Designing a minibinder against a fungal epoxide hydrolase domain protein

An aspartate sits in a loop of the target, offering a negative charge to a site that also holds leucines, phenylalanines and arginines. The target is an epoxide hydrolase N-terminal domain-containing protein from leotiomyceta, possibly just one domain of it, and the binder has 79 residues. All structures and effects on binding here are computed, so they are presumably reasonable guesses rather than measurements.

Target sequence: MAENKQPVGLLFDIGGVCVVSPFQAILDYELAQNIPPGWVNFSISRTSPHGSWHKLERGEIKMDADFFANFNKDLRRPDLWEQFSARLRQNKAHGTAAATFPPMPEVDAEWLFWEMMRISRTPDPYMFPALKKLRESGKFVVGALSNTVIYPEGHAYNEDAIGLRSQFDFFISSAHTGLRKPDPKIYEAALKEMDALAKKKGIRGAGASDVVFFDDIGENLKAAKKAGMRTVKVTLGKTQDAVRELEKITGIDLLEAQDKARL

Starting binder: MTIKEFYIELTKDGDFDAELFVELVKQLKLKADSEDFKQVFSFARNWYEASIDDDEKFDEVLKEAIENGDYDEFLDEID

Structure prediction before any mutation:
Amino acid sequence: MAENKQPVGLLFDIGGVCVVSPFQAILDYELAQNIPPGWVNFSISRTSPHGSWHKLERGEIKMDADFFANFNKDLRRPDLWEQFSARLRQNKAHGTAAATFPPMPEVDAEWLFWEMMRISRTPDPYMFPALKKLRESGKFVVGALSNTVIYPEGHAYNEDAIGLRSQFDFFISSAHTGLRKPDPKIYEAALKEMDALAKKKGIRGAGASDVVFFDDIGENLKAAKKAGMRTVKVTLGKTQDAVRELEKITGIDLLEAQDKARL
Amino acid sequence: MTIKEFYIELTKDGDFDAELFVELVKQLKLKADSEDFKQVFSFARNWYEASIDDDEKFDEVLKEAIENGDYDEFLDEID
Repeated sequence: MAENKQPVGLLFDIGGVCVVSPFQAILDYELAQNIPPGWVNFSISRTSPHGSWHKLERGEIKMDADFFANFNKDLRRPDLWEQFSARLRQNKAHGTAAATFPPMPEVDAEWLFWEMMRISRTPDPYMFPALKKLRESGKFVVGALSNTVIYPEGHAYNEDAIGLRSQFDFFISSAHTGLRKPDPKIYEAALKEMDALAKKKGIRGAGASDVVFFDDIGENLKAAKKAGMRTVKVTLGKTQDAVRELEKITGIDLLEAQDKARL
Repeated sequence: MTIKEFYIELTKDGDFDAELFVELVKQLKLKADSEDFKQVFSFARNWYEASIDDDEKFDEVLKEAIENGDYDEFLDEID
């Protein structure tokens, strides 16, 4: 791979990369409600691509009472609970009683959804400041590529209170484009923007191999690699390590001195 | 990595990939007989079907893998 060449573009996921991961809300909820960890994520995943979550992220439906009712139904499928529970074994202290699995949890889908949205409005302490320094350097096109949602008209969350979108030269939203990661077409759209803006900024035209993509979801990274981009996986709780990788890639000092000493 | 972060990373894609489990366990830096240690073993017993049906013996296979850094036997037992 031609990884020694300085990139033209840096492309970032948002949740779990630039802001706190909404998945923290899911696990917290599961633990507090005595729901076996992983059930909510399993449920959402198994409704892909036509689930309410996926339609919302593609902007195909509005975030309204119908969405919440249908999302609630998506998280209460007895057939999925049966599949999930077949993997969930009771403690063997009950012998073979594991064949009598617990009843399906009653997830409060609307409350959980809003908690995910609330928690993910907090900037990541390492990556978010790094974005400002990258933008100020003028050396890169800095873009966002996010599976996100459109809030109801007039909702406060439509406001960019933390200044997230202003950190990027462009921001591609799944809900505004009708495409979501890992669909190859959303990566094609991002690369087109990268090339256009790189030329406009006087850097150089950008092919896929000139772009480094940061995401926390394996399938999204895999699709970016198939599109020809370099990738960096951002692991929850290790965004500082991702910023160190970004420092190596860019040659820019992106961490505060005290953050480096915390090692 | 915290135990909470471990659970989130392992479960967020809706699958519980055993190779990812191993990678994340390596990042936990588990202390023997800690609460985190017990939770990881309880998770493994719940989610990975193994030829070993004795919980203590299953845990010993995983404990040995963690101590030795060699997860081949563990992965063989759950596949």

At the start, binder helix 1 lays I8 against target F23, Q24, L27 and L236, while its K12 pairs with that aspartate, D216. The following loop meets target R46, and helix 3 rests on target F84, R87 and L88. Each variant is made from, and compared with, the best design so far, called the incumbent. Mutations always name binder residues.

G14V alters a loop glycine whose backbone hydrogen bonds to target R46. Introduced into the incumbent, it produces a large loss in predicted binding and is dropped. The variant cannot be placed reliably on the target. The loop may need glycine's small size, or backbone angles that a branched valine adopts poorly.

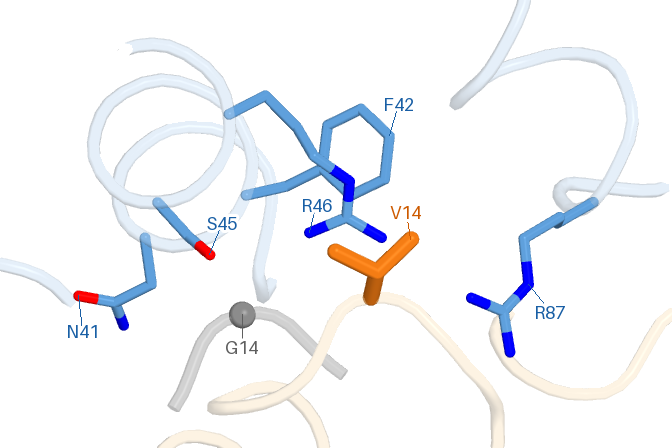
G14V is laid onto the earlier pose beside target N41, F42, S45, R46 and R87, with the old residue gray, the new one orange and target residues blue. The close-ups each come from a single predicted structure, whose polar contacts are dashed; only those that persist from model to model count as bonds in the text.

D15R reverses the charge of a loop residue that forms salt bridges with target R46 and R87. On this prediction, binding would be about the same, so D15 stays. The arginine sits near the like charge of target R46, but binder D13 gains a hydrogen bond to the target's G218 backbone, and binder A50 meets target F84. These gains may offset the lost bridges.

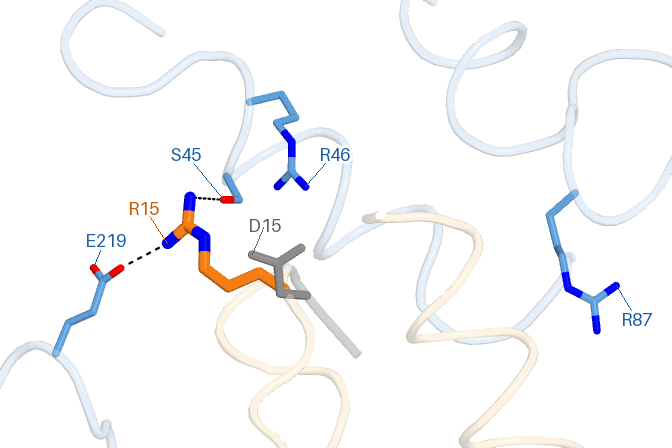
D15R is shown with target S45, R46, R87 and E219.

S42D+I52K changes two helix 3 residues, neither in lasting contact with the target. The pair is predicted to enhance affinity and becomes the incumbent. The new side chains also stay clear, but the backbones of binder G14 and S51 gain hydrogen bonds to target S45 and R46, respectively, and binder A50 meets target F84. The helix may seat better, though neither mutation can be credited alone.

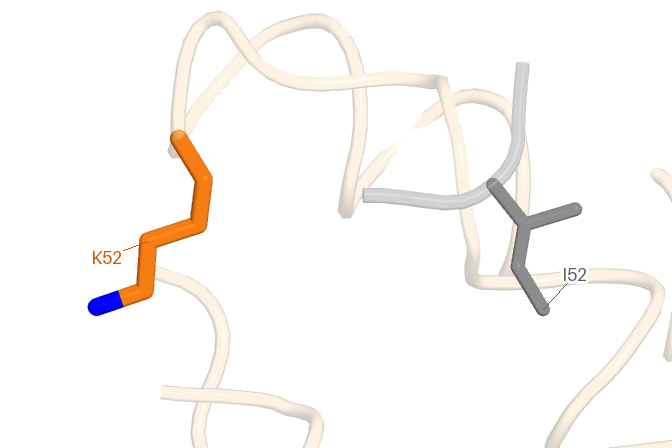
I52K is shown with the old binder laid onto the new pose and no target residue close enough to draw.

K12S shortens the helix 1 lysine that lies against target F23 and I217 and bonds to both the side chain and backbone of target D216. Its computed effect on binding is strongly negative, and K12 is kept. No dependable pose emerges. Serine presumably lacks both the reach and the charge to engage the aspartate.

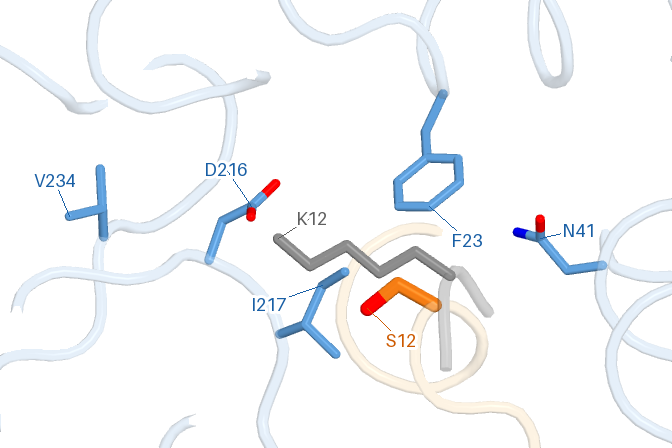
K12S is shown with target F23, N41, D216, I217 and V234.

In T11S+S51D, the original helix 1 threonine touches target G38 and bonds through its backbone to target N41, while the helix 3 serine's backbone bonds to target R46. The predicted change in binding is a large decrease, so the incumbent stands. Binder S11 still bonds to target N41, but D51 has no lasting partner, and binder D53 loses a salt bridge to target R87. Either mutation could be responsible.

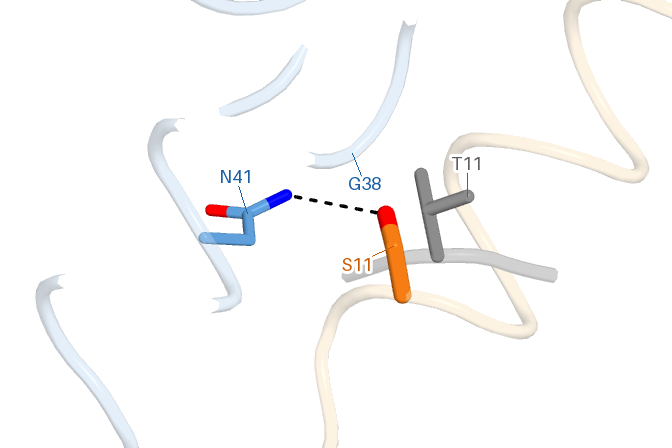
T11S is shown with target G38 and N41.

Q27E+N46F replaces a helix 2 glutamine resting on target K238 and a helix 3 asparagine that now lacks a regular target contact. Introduced into the incumbent, the pair produces a gain in predicted binding and is carried forward. Binder E27 forms a salt bridge with target K238, and binder F46 settles against target F84, R87 and L88. Both look suitable: the acid complements a lysine, and the ring covers nonpolar surface, probably including the arginine's hydrocarbon stem. Their separate contributions are unknown.

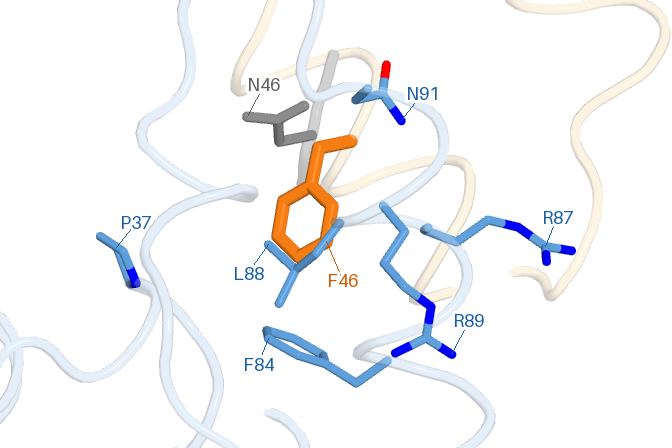
N46F is shown with target P37, F84, R87, L88, R89 and N91.

F46D+E49F exchanges that ring for an acid and puts a ring in place of a helix 3 glutamate, which touches target R87 and bonds to it through the backbone. On this prediction, binding would be weaker, and the pair is set aside. Binder D46 turns to target R89, while binder F49 lies on target R87. A ring one turn along apparently cannot replace the lost cover over target F84 and L88.

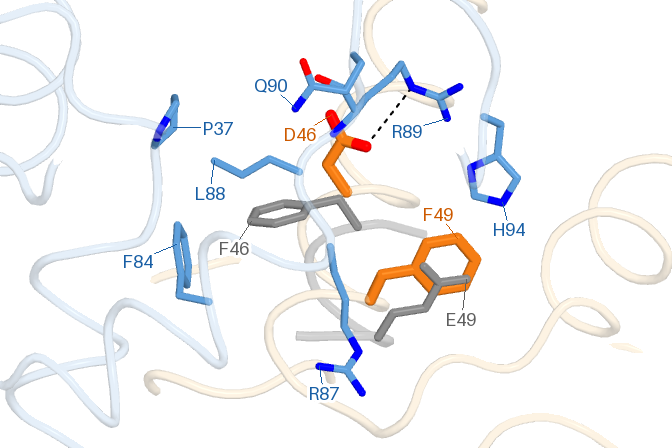
F46D+E49F is shown with target P37, F84, R87, L88, R89, Q90 and H94.

D42S+S51D restores serine at a position without a target partner and changes the serine whose backbone bonds to target R46. It is predicted to reduce affinity greatly and is discarded. Neither new residue holds a contact, the binder shifts, and its W47 leaves target G38 and F42. S51D is common to two large losses, which makes it a suspect, though neither variant isolates it.

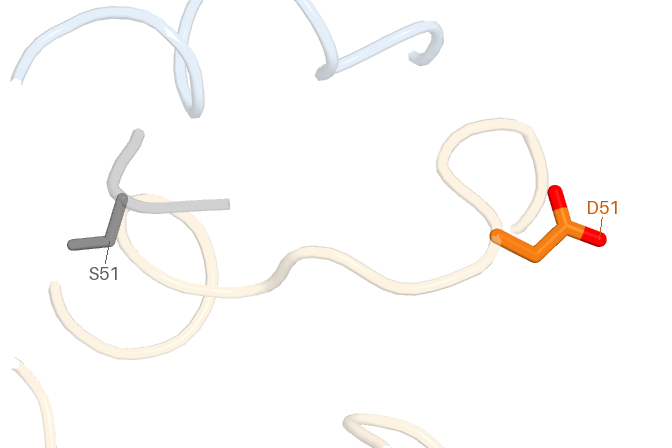
S51D is shown with the old binder laid onto the new pose and no target residue within drawing range.

K29G removes a loop side chain that has no persistent contact with the target. Its modelled effect on binding is positive, and this variant becomes the incumbent. The glycine makes no contact either, so the interface does not explain the gain. Perhaps the loop turns more easily.

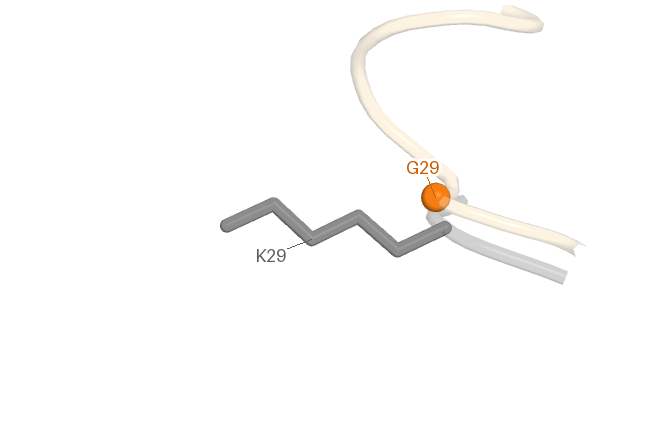
K29G is shown with no target residue near enough to draw.

E5L+D17L puts leucines in place of a helix 1 glutamate lying on target L236 and a loop aspartate with no regular target partner. The predicted change in binding is a steep decrease, and both acids stay. Binder L5 only grazes target Q24, L236 and G237, while binder W47 loses target F84 and binder D53 loses target Q83 and R87. Such distant losses suggest that one or both leucines disturb the binder's seating.

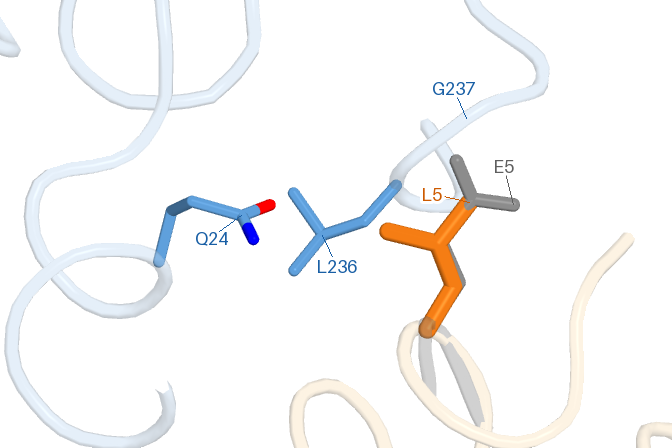
E5L is shown with target Q24, L236 and G237.

K12S is now made in the current incumbent, where the lysine still meets target F23, D216 and I217. It produces a loss in predicted binding and is not adopted. The serine touches only target F23, supporting the idea that reaching D216 matters.

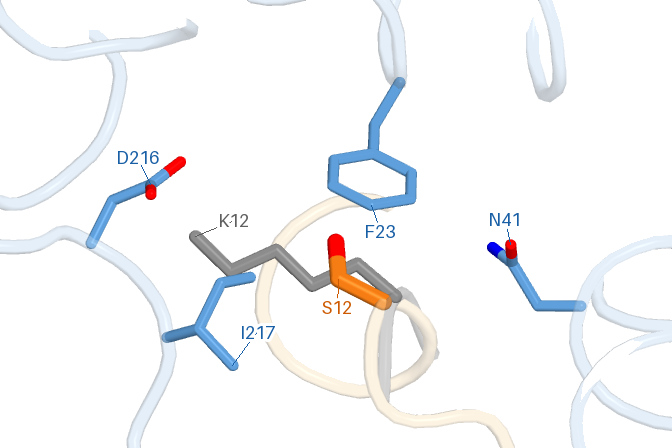
K12S is shown with target F23, N41, D216 and I217.

K12L+E49W replaces the same lysine along with the glutamate resting on target R87. On this prediction, binding would be much weaker, so the incumbent remains. Binder L12 keeps target F23 and I217 but loses D216, while binder W49 spreads over target R87, Q90 and N91. Taken with the serine variants, this suggests that nonpolar contact cannot replace the lysine's charge, although the tryptophan may also carry a cost.

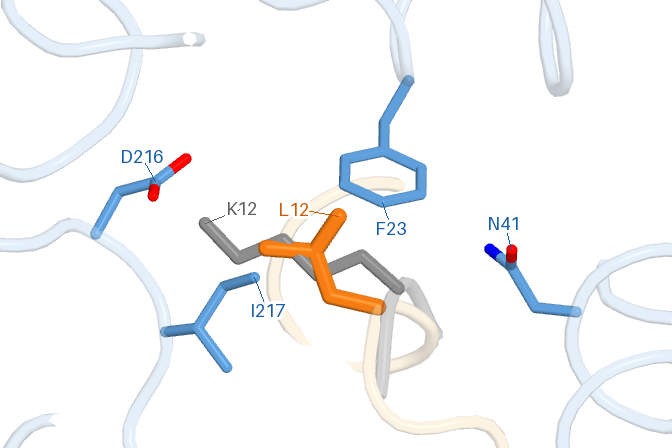
K12L is shown with target F23, N41, D216 and I217.

D55S neutralizes a loop aspartate that forms a salt bridge with target R87. It is predicted to reduce affinity, and D55 is retained. The serine merely brushes target R87 and Q90, so the missing charge pair is the likely cause.

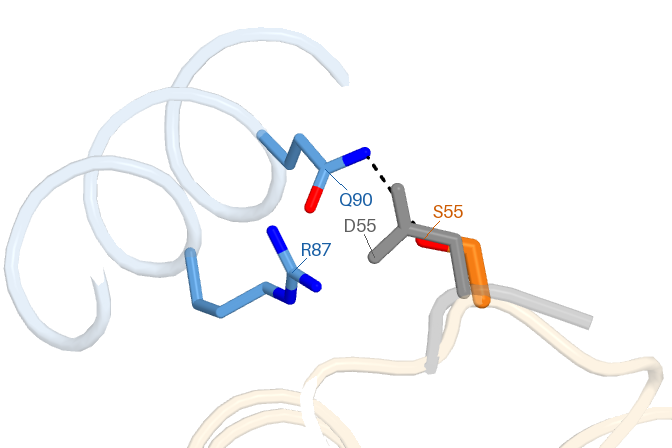
D55S is shown with target R87 and Q90.

E9L+E49F replaces two glutamates. Binder E9, in helix 1, pairs with target K233, touches T235 and L236, and bonds to the L236 backbone; binder E49 rests on target R87. The computed effect on binding is strongly negative, and neither mutation is kept. Binder L9 retains only its packing against target L236, while F49 stays on the arginine. Losing the polar bonds at position 9 is a plausible cause, though not an isolated one.

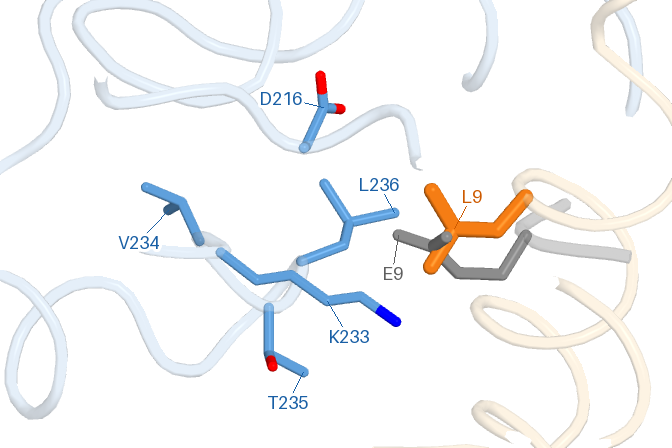
E9L is shown with target D216, K233, V234, T235 and L236.

R45K keeps the positive charge at a helix 3 position with no sustained target contact. The predicted change in binding is a decrease, so the arginine stays. The lysine finds no partner either. Binder D55 loses its bridge to target R87 while binder D15 gains one to target R46, so any explanation is probably indirect.

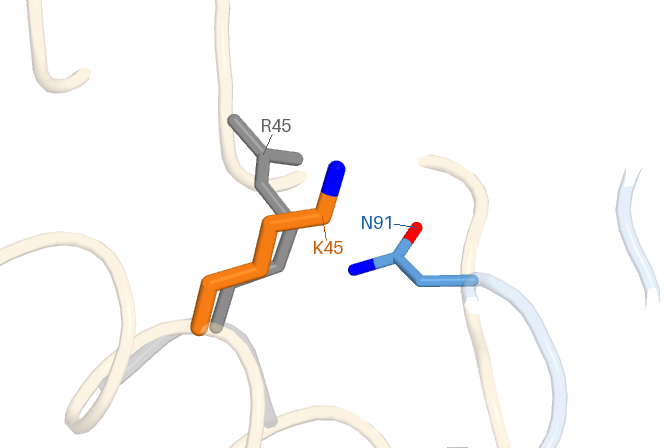
R45K is shown with target N91.

A50L+D55M enlarges a helix 3 alanine that touches target F84 and R87 and bonds through its backbone to target Q83, and replaces the aspartate paired with target R87. Introduced into the incumbent, it produces a large loss in predicted binding and is dropped. Binder L50 additionally reaches target F42, but M55 holds no contact, binder W47 loses target F84, and binder S51 loses target R46. Crowding by leucine may compound the lost salt bridge.

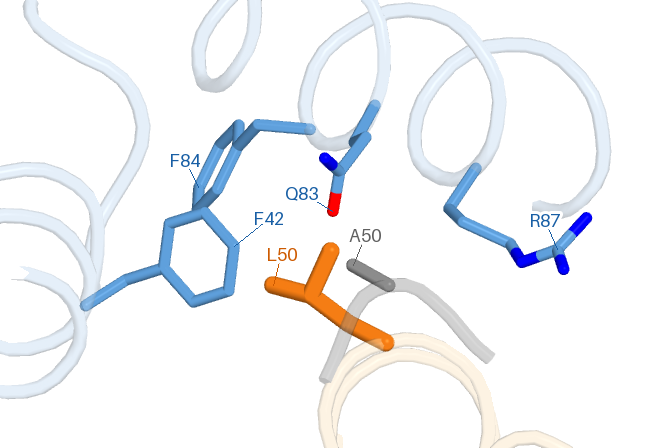
A50L is shown with target F42, Q83, F84 and R87.

The best design overall carries Q27E+K29G+S42D+N46F+I52K. It is predicted to bind far better than the starting binder, with a confidently modelled interface.

Final binder: MTIKEFYIELTKDGDFDAELFVELVKELGLKADSEDFKQVFDFARFWYEASKDDDEKFDEVLKEAIENGDYDEFLDEID

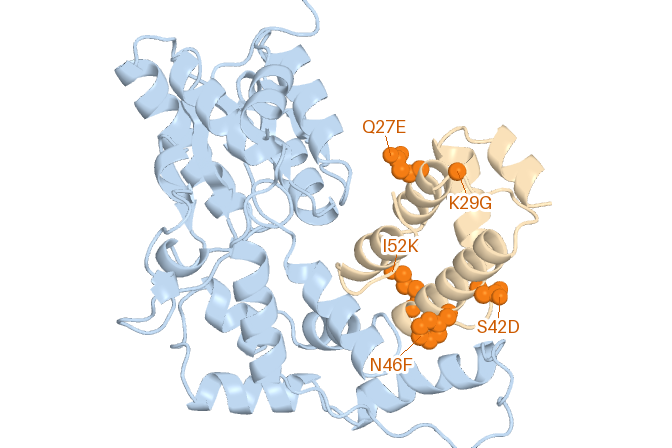
The final complex shows the target in pale blue and the binder in pale orange, with side chains that differ from the start as orange spheres.

The predictions favor a binder that combines nonpolar packing with well-placed charges. On helix 1, Y7 and I8 cover the patch around target L27, with K4 paired to target D28. Lysine at binder position 12, reaching target D216, has the most consistent support. Glutamates at binder positions 9 and 27 suit target K233 and K238. On helix 3, aromatic residues at 46 and 47 and a small alanine at 50 fit around target F84, followed by aspartates at 53 and 55 for target R87.

The predictions also favor glycine at binder positions 14 and 29, and arginine over lysine at 45. They argue against removing the charge at binder position 12 or 55. With less certainty, because these mutations come only in pairs, they also disfavor aspartate at 46 or 51, an aromatic residue at 49, and leucine at 5, 9, 17 or 50.